# Side-chain changes in a minibinder against a DHH family phosphoesterase

The target was the DHH family phosphoesterase from *Tetragenococcus muriaticus*, possibly a single domain of it.

Target sequence: MRYLLSSDLDSYLQMSELVARSEYVTKNIVVAVASQNEIYDNITASKAADTLLSMNDIEAAFVITKQREQEISINARSTGNINVQRIMEKLGGGGHFSNAATQIKDKSVENVRKMLINELKQLNEKE

Starting binder sequence: NDIDLLRELQDVLRRLAQPGLTNDDFDRLRDEATALRREFEARGAPRAADMAQQHIDLVVRAQAEANA

Predicted structure:
């Protein structure tokens, strides 16, 4: 068991737990919110978002993690039908249409979740 | 709901991390992950099916280590 519980396995288990914490915000958008008490690296958070997109009914995934003390990250991925770059830019970040991120200082994961959901609701209300 | 299938698959890893697994436990975990891989294949979710295969491989390796 020791080799299977190496640092690579620990990172995979962290990614797996992020996937398990995900919830639908809309029929095709999911948000995963990590524990405030755990630190994640950016690769693990990005892999969680990519894994969520593997499901047919999910068009965008947002993963909220603490990656540094006092800094919350959002890693955003989409299948190409939802502009995650625009959403991340409204929260102070950026990136590309289907691959974007933001970092928010001095907020909790729960505060950042509420900020993100508010932006997602505003997008749907303009339809 | 497709997220429920992903949650079931991640539960295999959680249970694999527990101490004191018997060969019957490993067999059940492998069978559960295999059923999930087949379900993801049927739904046309190749990345999720590949993830299920990685779980199967981890169970097999863990069982081999435990029996060594």
């Amino acid at each position: 068991m020791r080799y299977l519980l190496s640092s690579d396995l620990d990172s995979y288990l962290q990614m797996s737990e992020l996937v398990a914490r995900s919830e639908y915000v809309t029929k095709n958008i999911v948000v995963a919110v990590a524990s405030q008490n755990e630190i994640y690296d950016n690769i693990t958070a990005s892999k969680a978002a990519d894994t969520l997109l593997s499901m047919n009914d999910i068009e965008a995934a947002f993963v909220i993690t603490k990656q540094r003390e006092q800094e919350i990250s959002i890693n955003a991925r989409s299948t190409g039908n939802i502009n995650v770059q625009r959403i991340m830019e409204k929260l102070g970040g950026g990136g590309h249409f289907s691959n974007a991120a933001t970092q928010i200082k001095d907020k909790s994961v729960e505060n950042v979740r509420k900020m993100l959901i508010n932006e997602l609701k505003q997008l749907n209300e303009k339809e | 709901n497709d997220i429920d299938l992903l949650r079931e698959l991640q539960d295999v890893l959680r249970r694999l991390a527990q101490p004191g697994l018997t060969n019957d436990d490993f067999d059940r975990l492998r069978d559960e992950a295999t059923a999930l891989r087949r379900e993801f294949e049927a739904r046309g979710a190749p990345r999720a099916a590949d993830m299920a295969q990685q779980h199967i491989d981890l169970v097999v390796r863990a069982q081999a280590e435990a029996n060594a």

All structures and effects on binding were computed, and none was tested by experiment.

## Helices 1 and 3

The first mutant carried Ile3Trp + Leu16Tyr + Met51Leu. In binder helix 1, Ile3 had rested against target Tyr24, Val30 and Ile58, while Leu16 had no consistent partner. Met51, in helix 3, had contacted target Tyr12 and Met15. The mutant was predicted to bind more weakly than the parent sequence. It could not be placed reliably on the target, and no single change could be blamed.

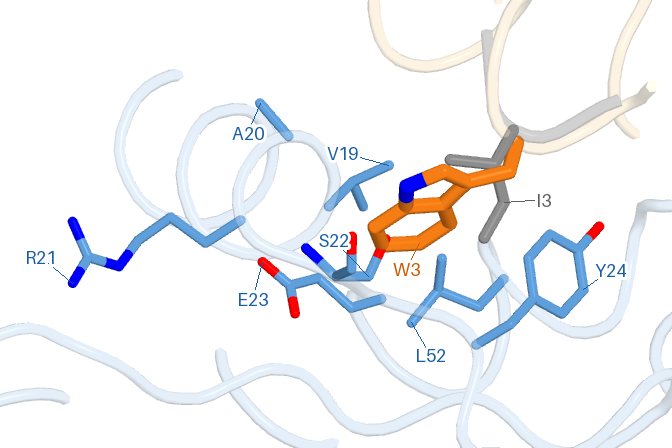
Ile3Trp superposed on the parent's pose near target Val19, Ser22 and Tyr24, with the old side chain in gray, the new one in orange and target residues in blue. Dashes in these pictures mark polar contacts in a single prediction; the description keeps to bonds found in a majority of the models.

Glu65Phe altered a helix 3 residue that lay against target Met1. Of the two sequences, the parent was the better predicted binder. The mutant's placement was uncertain, so contacts offered no explanation, although an aromatic ring may have suited this spot near target Arg2 less well than a carboxylate.

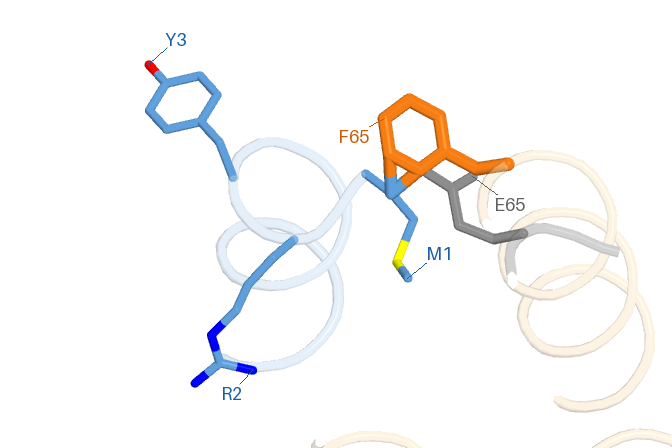
Glu65Phe beside target Met1, Arg2 and Tyr3.

Gln54Glu added a charge to a helix 3 residue that only grazed target Tyr12. The modeled interface was about as stable as before, and the change was not kept. Glu54 leaned on Tyr12 with no evident benefit.

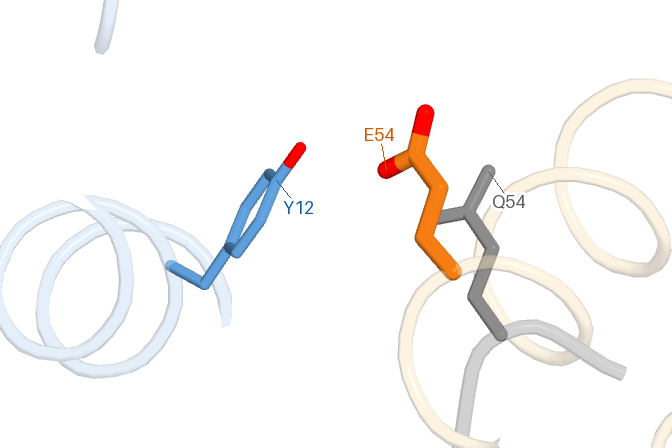
Gln54Glu beside target Tyr12.

The next mutant combined Gln10Arg + Ala17Lys + His55Leu. In helix 1, Gln10 had hydrogen-bonded to target Ser16, and Ala17 had no regular contact. In helix 3, His55 had hydrogen-bonded to target Tyr12. Predicted binding was far tighter, and this mutant became the parent sequence.

Arg10 lay along target Ser16, Glu17 and Ala20 and formed a salt bridge with Glu17, as did the binder's unchanged Arg14. Lys17 paired with target Asp10 and contacted target Leu9 and Leu13, whereas Leu55 had no persistent partner. Matching the acidic residues of this target helix with long, positive side chains plausibly drove the gain, but the changes were not separated here.

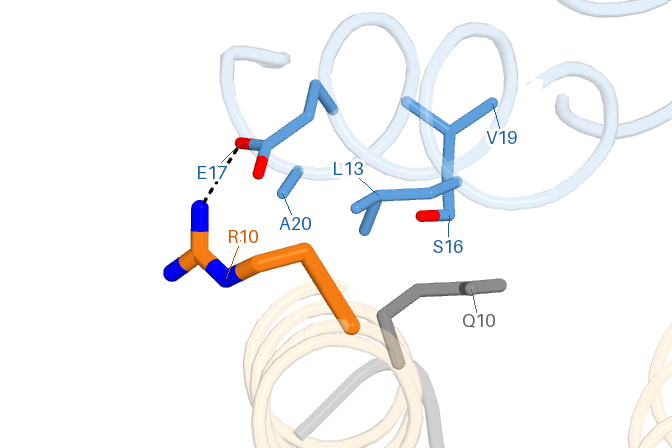
Gln10Arg with target Leu13, Ser16, Glu17 and Ala20.

## Helix 2 and the following loop

Asn23Asp changed a helix 2 residue that had no lasting contact with the target. Neither sequence was clearly the better predicted binder, so the parent was retained. Asp23 also stayed clear of the target, which probably explained the indifference.

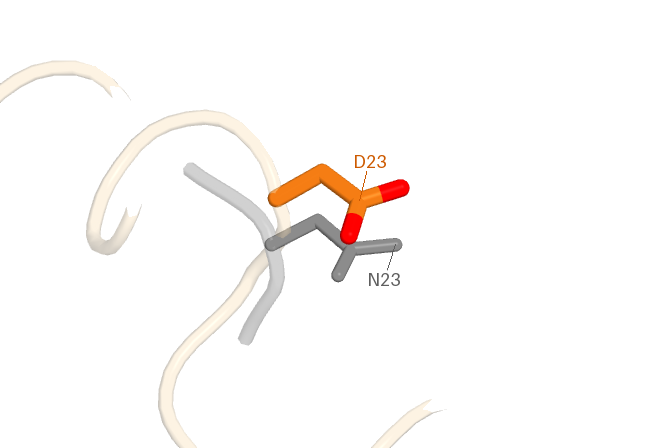
Asn23Asp, with no target residue close enough to be drawn.

Ala45Val enlarged a loop residue that touched target Met55. The modeled interface became more stable, and the change was carried forward. Val45 still met Met55, and binder Asp2 gained a hydrogen bond to the backbone of target Asn56. Contacts from binder Ile3 to target Ser22 and binder Phe40 to target Met55 dropped out. The branched side chain may have covered the hydrophobic methionine more fully.

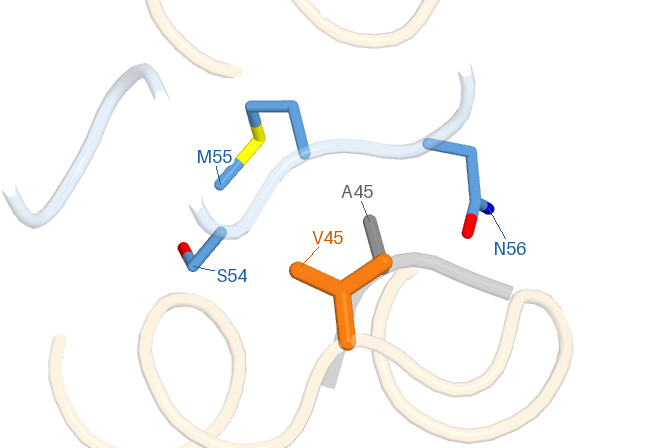
Ala45Val with target Ser54, Met55 and Asn56.

## The faces of helices 3 and 1

Arg47Glu reversed a charge in helix 3, where the arginine had stretched across target Asp50, Thr51 and Ser54 and hydrogen-bonded to Thr51. Binding was predicted to be looser than with the parent sequence. Of those partners, Glu47 kept only Ser54, and binder Ala48 and Met51 lost contact with target Met55 and Thr51, respectively. Losing the hydrogen bond and placing an acid near Asp50 were both likely costs.

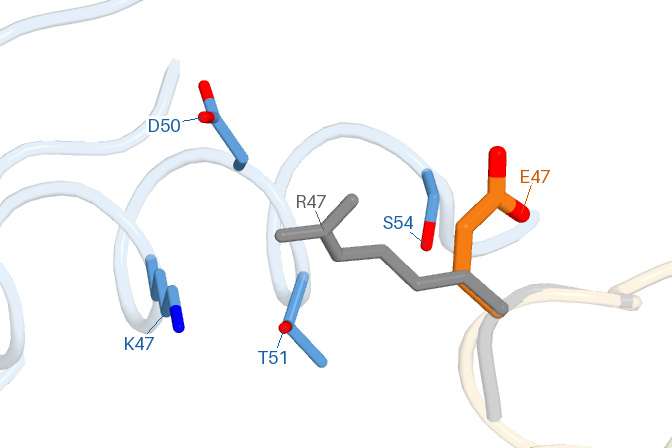
Arg47Glu with target Lys47, Asp50, Thr51 and Ser54.

Gln54Glu was tested again in the current parent, where Gln54 now rested on target Tyr12. Neither sequence had a predicted advantage, and glutamine stayed. Glu54 made the same contact, suggesting that it depended on the shape the two side chains share rather than on charge.

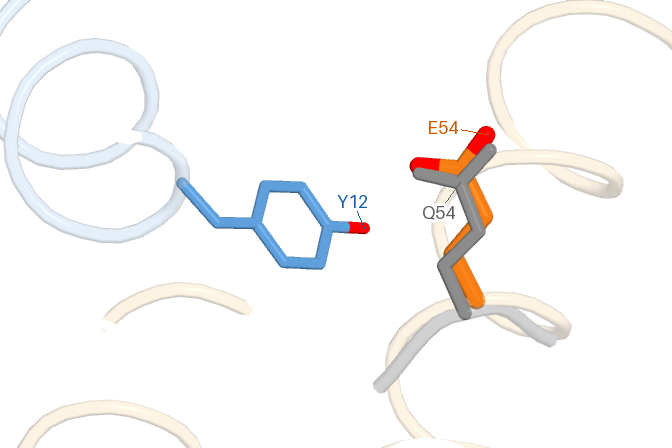
Gln54Glu next to target Tyr12.

Arg7Leu replaced a helix 1 arginine that lay against target Ala20 and hydrogen-bonded to the backbone of target Ala20 and Ser22. The interface was predicted to be far less stable, and no dependable binding mode emerged. Arginine can donate hydrogen bonds to the exposed carbonyls at the end of a helix and leucine cannot, so an anchor was probably lost.

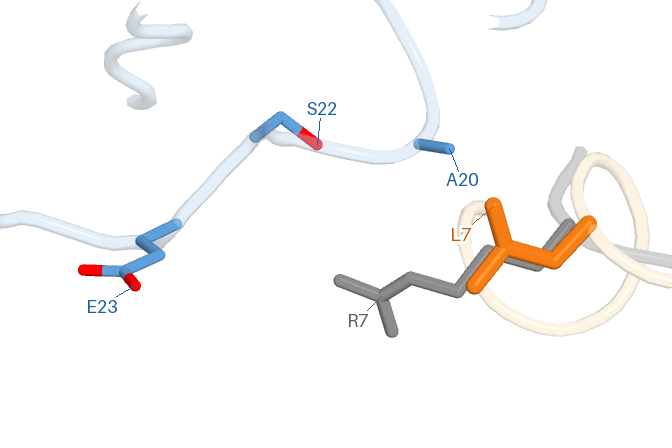
Arg7Leu with target Ala20, Ser22 and Glu23.

Arg47Leu put a hydrophobic residue in place of the arginine that spanned target Asp50, Thr51 and Ser54. The mutant was expected to bind more loosely than the parent. Leu47 touched all the same residues but made no hydrogen bond to Thr51. Elsewhere, binder Leu55 and Leu58 gained contacts, while binder Arg10 and Met51 lost some. Covering this polar patch was apparently not enough without arginine's charged, hydrogen-bonding tip.

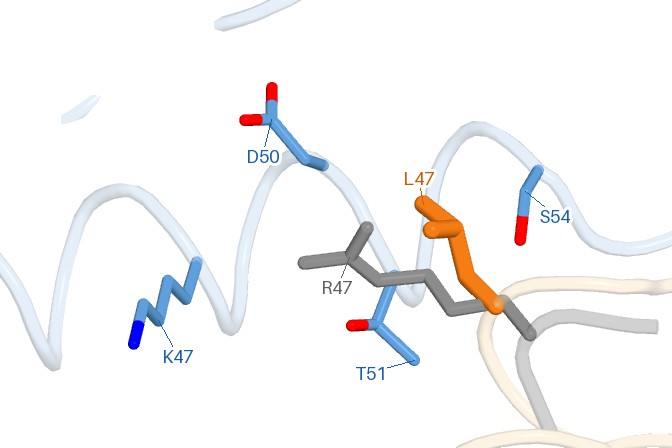
Arg47Leu with target Lys47, Asp50, Thr51 and Ser54.

Arg10Gly removed the helix 1 side chain that contacted target Ser16 and Ala20 and paired with target Glu17. Of the two, the parent was predicted to bind better. Gly10 just brushed Ala20. Binder Arg14 also lost its salt bridge to Glu17, and binder Arg7 its hydrogen bond to Ala20. This suggested that Arg10 supported a wider polar network, though glycine may also have weakened the helix.

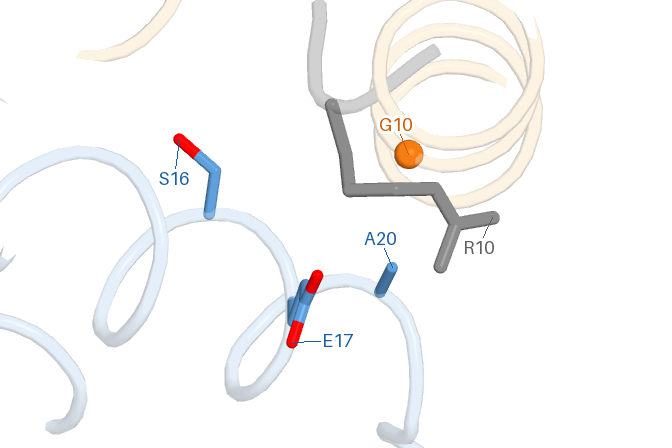
Arg10Gly with target Ser16, Glu17 and Ala20.

Leu6Arg changed a helix 1 residue nestled against target Val19 and Met55. The computed interface was much less stable, and the mutant had no well-defined position on the target. A charged group was probably hard to bury between these nonpolar side chains.

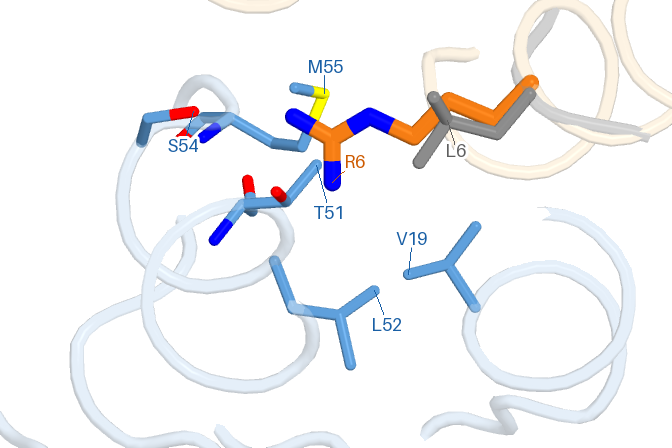
Leu6Arg superposed on the parent's pose, with target Val19, Leu52 and Met55.

## The binder's ends and the surface around target Tyr12

Asn1Asp + Leu55Glu + Glu65Gly altered the binder's N-terminus and helix 3. Asn1 had lightly touched target Tyr24, Leu55 had grazed target Tyr12, and Glu65 had contacted target Leu5. Predicted binding was far looser than the parent's, and the placement of the mutant was unresolved. An acid near target Asp8 or a glycine within the helix could have contributed, but neither was tested alone.

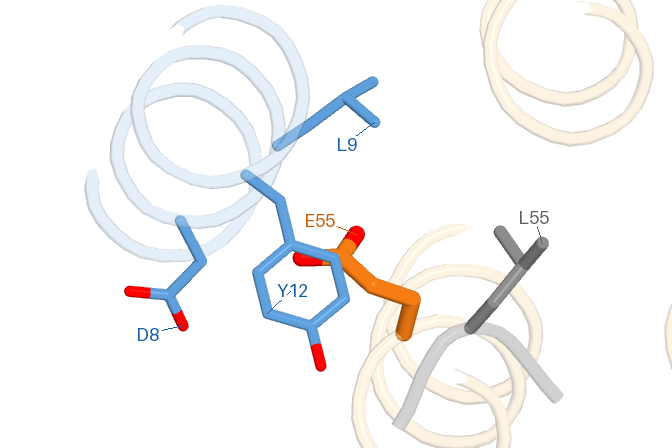
Leu55Glu superposed on the parent's pose, with target Asp8, Leu9 and Tyr12.

Arg47Ala shortened the helix 3 side chain that covered target Asp50, Thr51 and Ser54. The parent was the better predicted binder of the two. Ala47 made only marginal contact with Ser54. Together with the glutamate and leucine results, this pointed to a need for both reach and a positively charged hydrogen-bond donor.

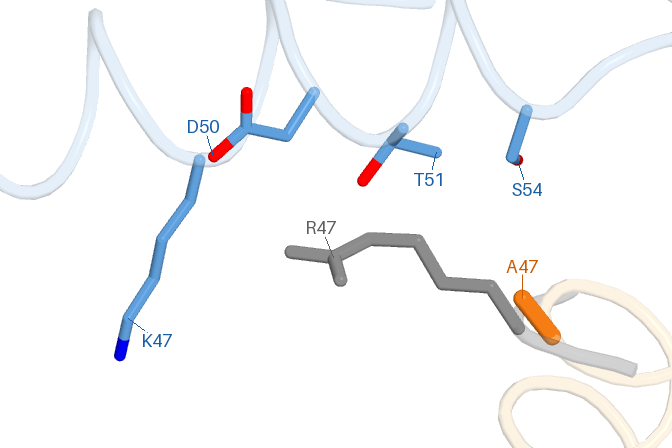
Arg47Ala with target Lys47, Asp50, Thr51 and Ser54.

Another mutant carried Ile3Asn + Ala48Leu + Met51Val. Ile3 had contacted target Tyr24. In helix 3, Ala48 had touched target Met55, and Met51 had met target Met15 and Thr51, with a backbone hydrogen bond to target Tyr12. The predicted interface was far less stable, and no trustworthy arrangement was found. Lost hydrophobic contact at positions 3 and 51 or crowding at 48 were possible causes that could not be told apart.

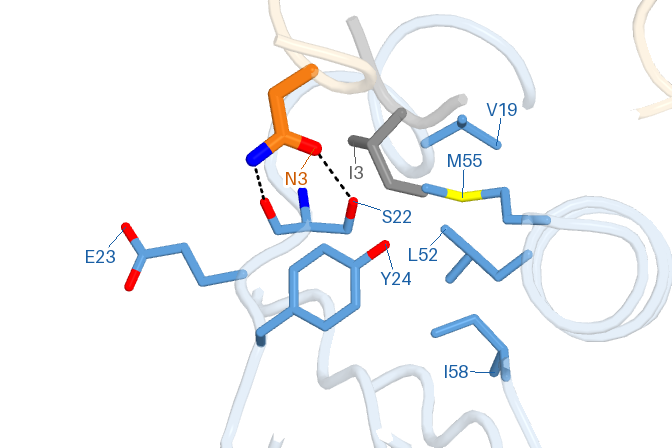
Ile3Asn with target Val19, Tyr24, Met55 and Ile58.

Leu13Ala trimmed a helix 1 residue that lay against target Tyr12 and Leu13. The mutant was predicted to bind more tightly than the parent sequence and was kept. Ala13 touched only Tyr12, and binder Lys17 and Met51 lost contact with target Leu13 and Thr51, respectively. However, binder Met51, Leu55 and Leu58 gained contacts with target Ser16, Tyr12 and Asp8, in that order. The smaller side chain may have let helix 3 settle closer to the target.

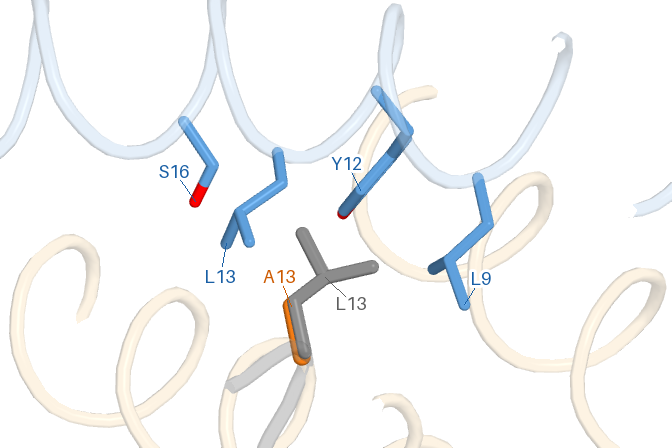
Leu13Ala with target Leu9, Tyr12, Leu13 and Ser16.

## The whole interface

The best design carried Gln10Arg + Leu13Ala + Ala17Lys + Ala45Val + His55Leu. It was predicted to bind far better than the starting sequence, and its interface was modeled with confidence.

Final binder sequence: NDIDLLRELRDVARRLKQPGLTNDDFDRLRDEATALRREFEARGVPRAADMAQQLIDLVVRAQAEANA

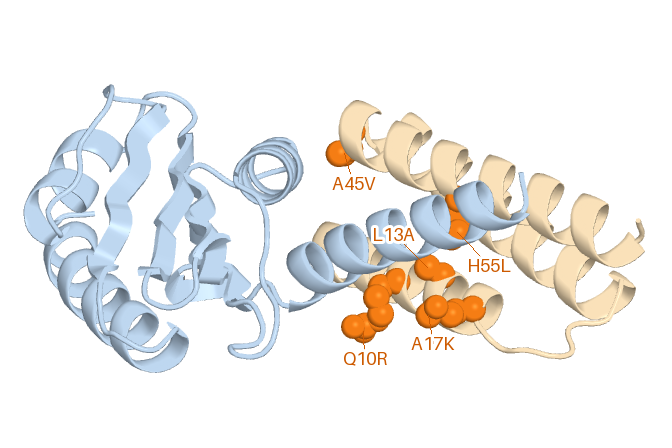
The final complex, with the target in pale blue, the binder in pale orange and side chains that differ from the start as orange spheres.

The predictions favored positive side chains along binder helix 1: Arg7 at the backbone of target Ala20 and Ser22 and beside Glu23, Arg10 and Arg14 at target Glu17, and Lys17 at target Asp10. In helix 3, they favored Arg47 near target Asp50 and Ser54. Salt bridges from binder Arg61 to target Asp8 and binder Glu65 to target Arg2 completed the modeled polar contacts along that helix. Of these positions, only 7, 10, 47 and 65 were probed by single changes.

Nonpolar residues were favored around target Val19 and Met55, notably binder Leu6 and Val45, accompanied by Phe40 and Ala48. Target Tyr12 was best accommodated by a small residue at binder position 13, with Met51, Leu55 and Leu58 alongside. Positions 23 and 54 tolerated an amide or an acid.

The predictions argued against a positive charge at binder position 6, an aromatic ring at 65, and giving up the arginines at 7, 10 and 47. Changes at positions 3, 48 and 51 appeared only in unfavorable combinations, so keeping Ile3, Ala48 and Met51 was the cautious choice.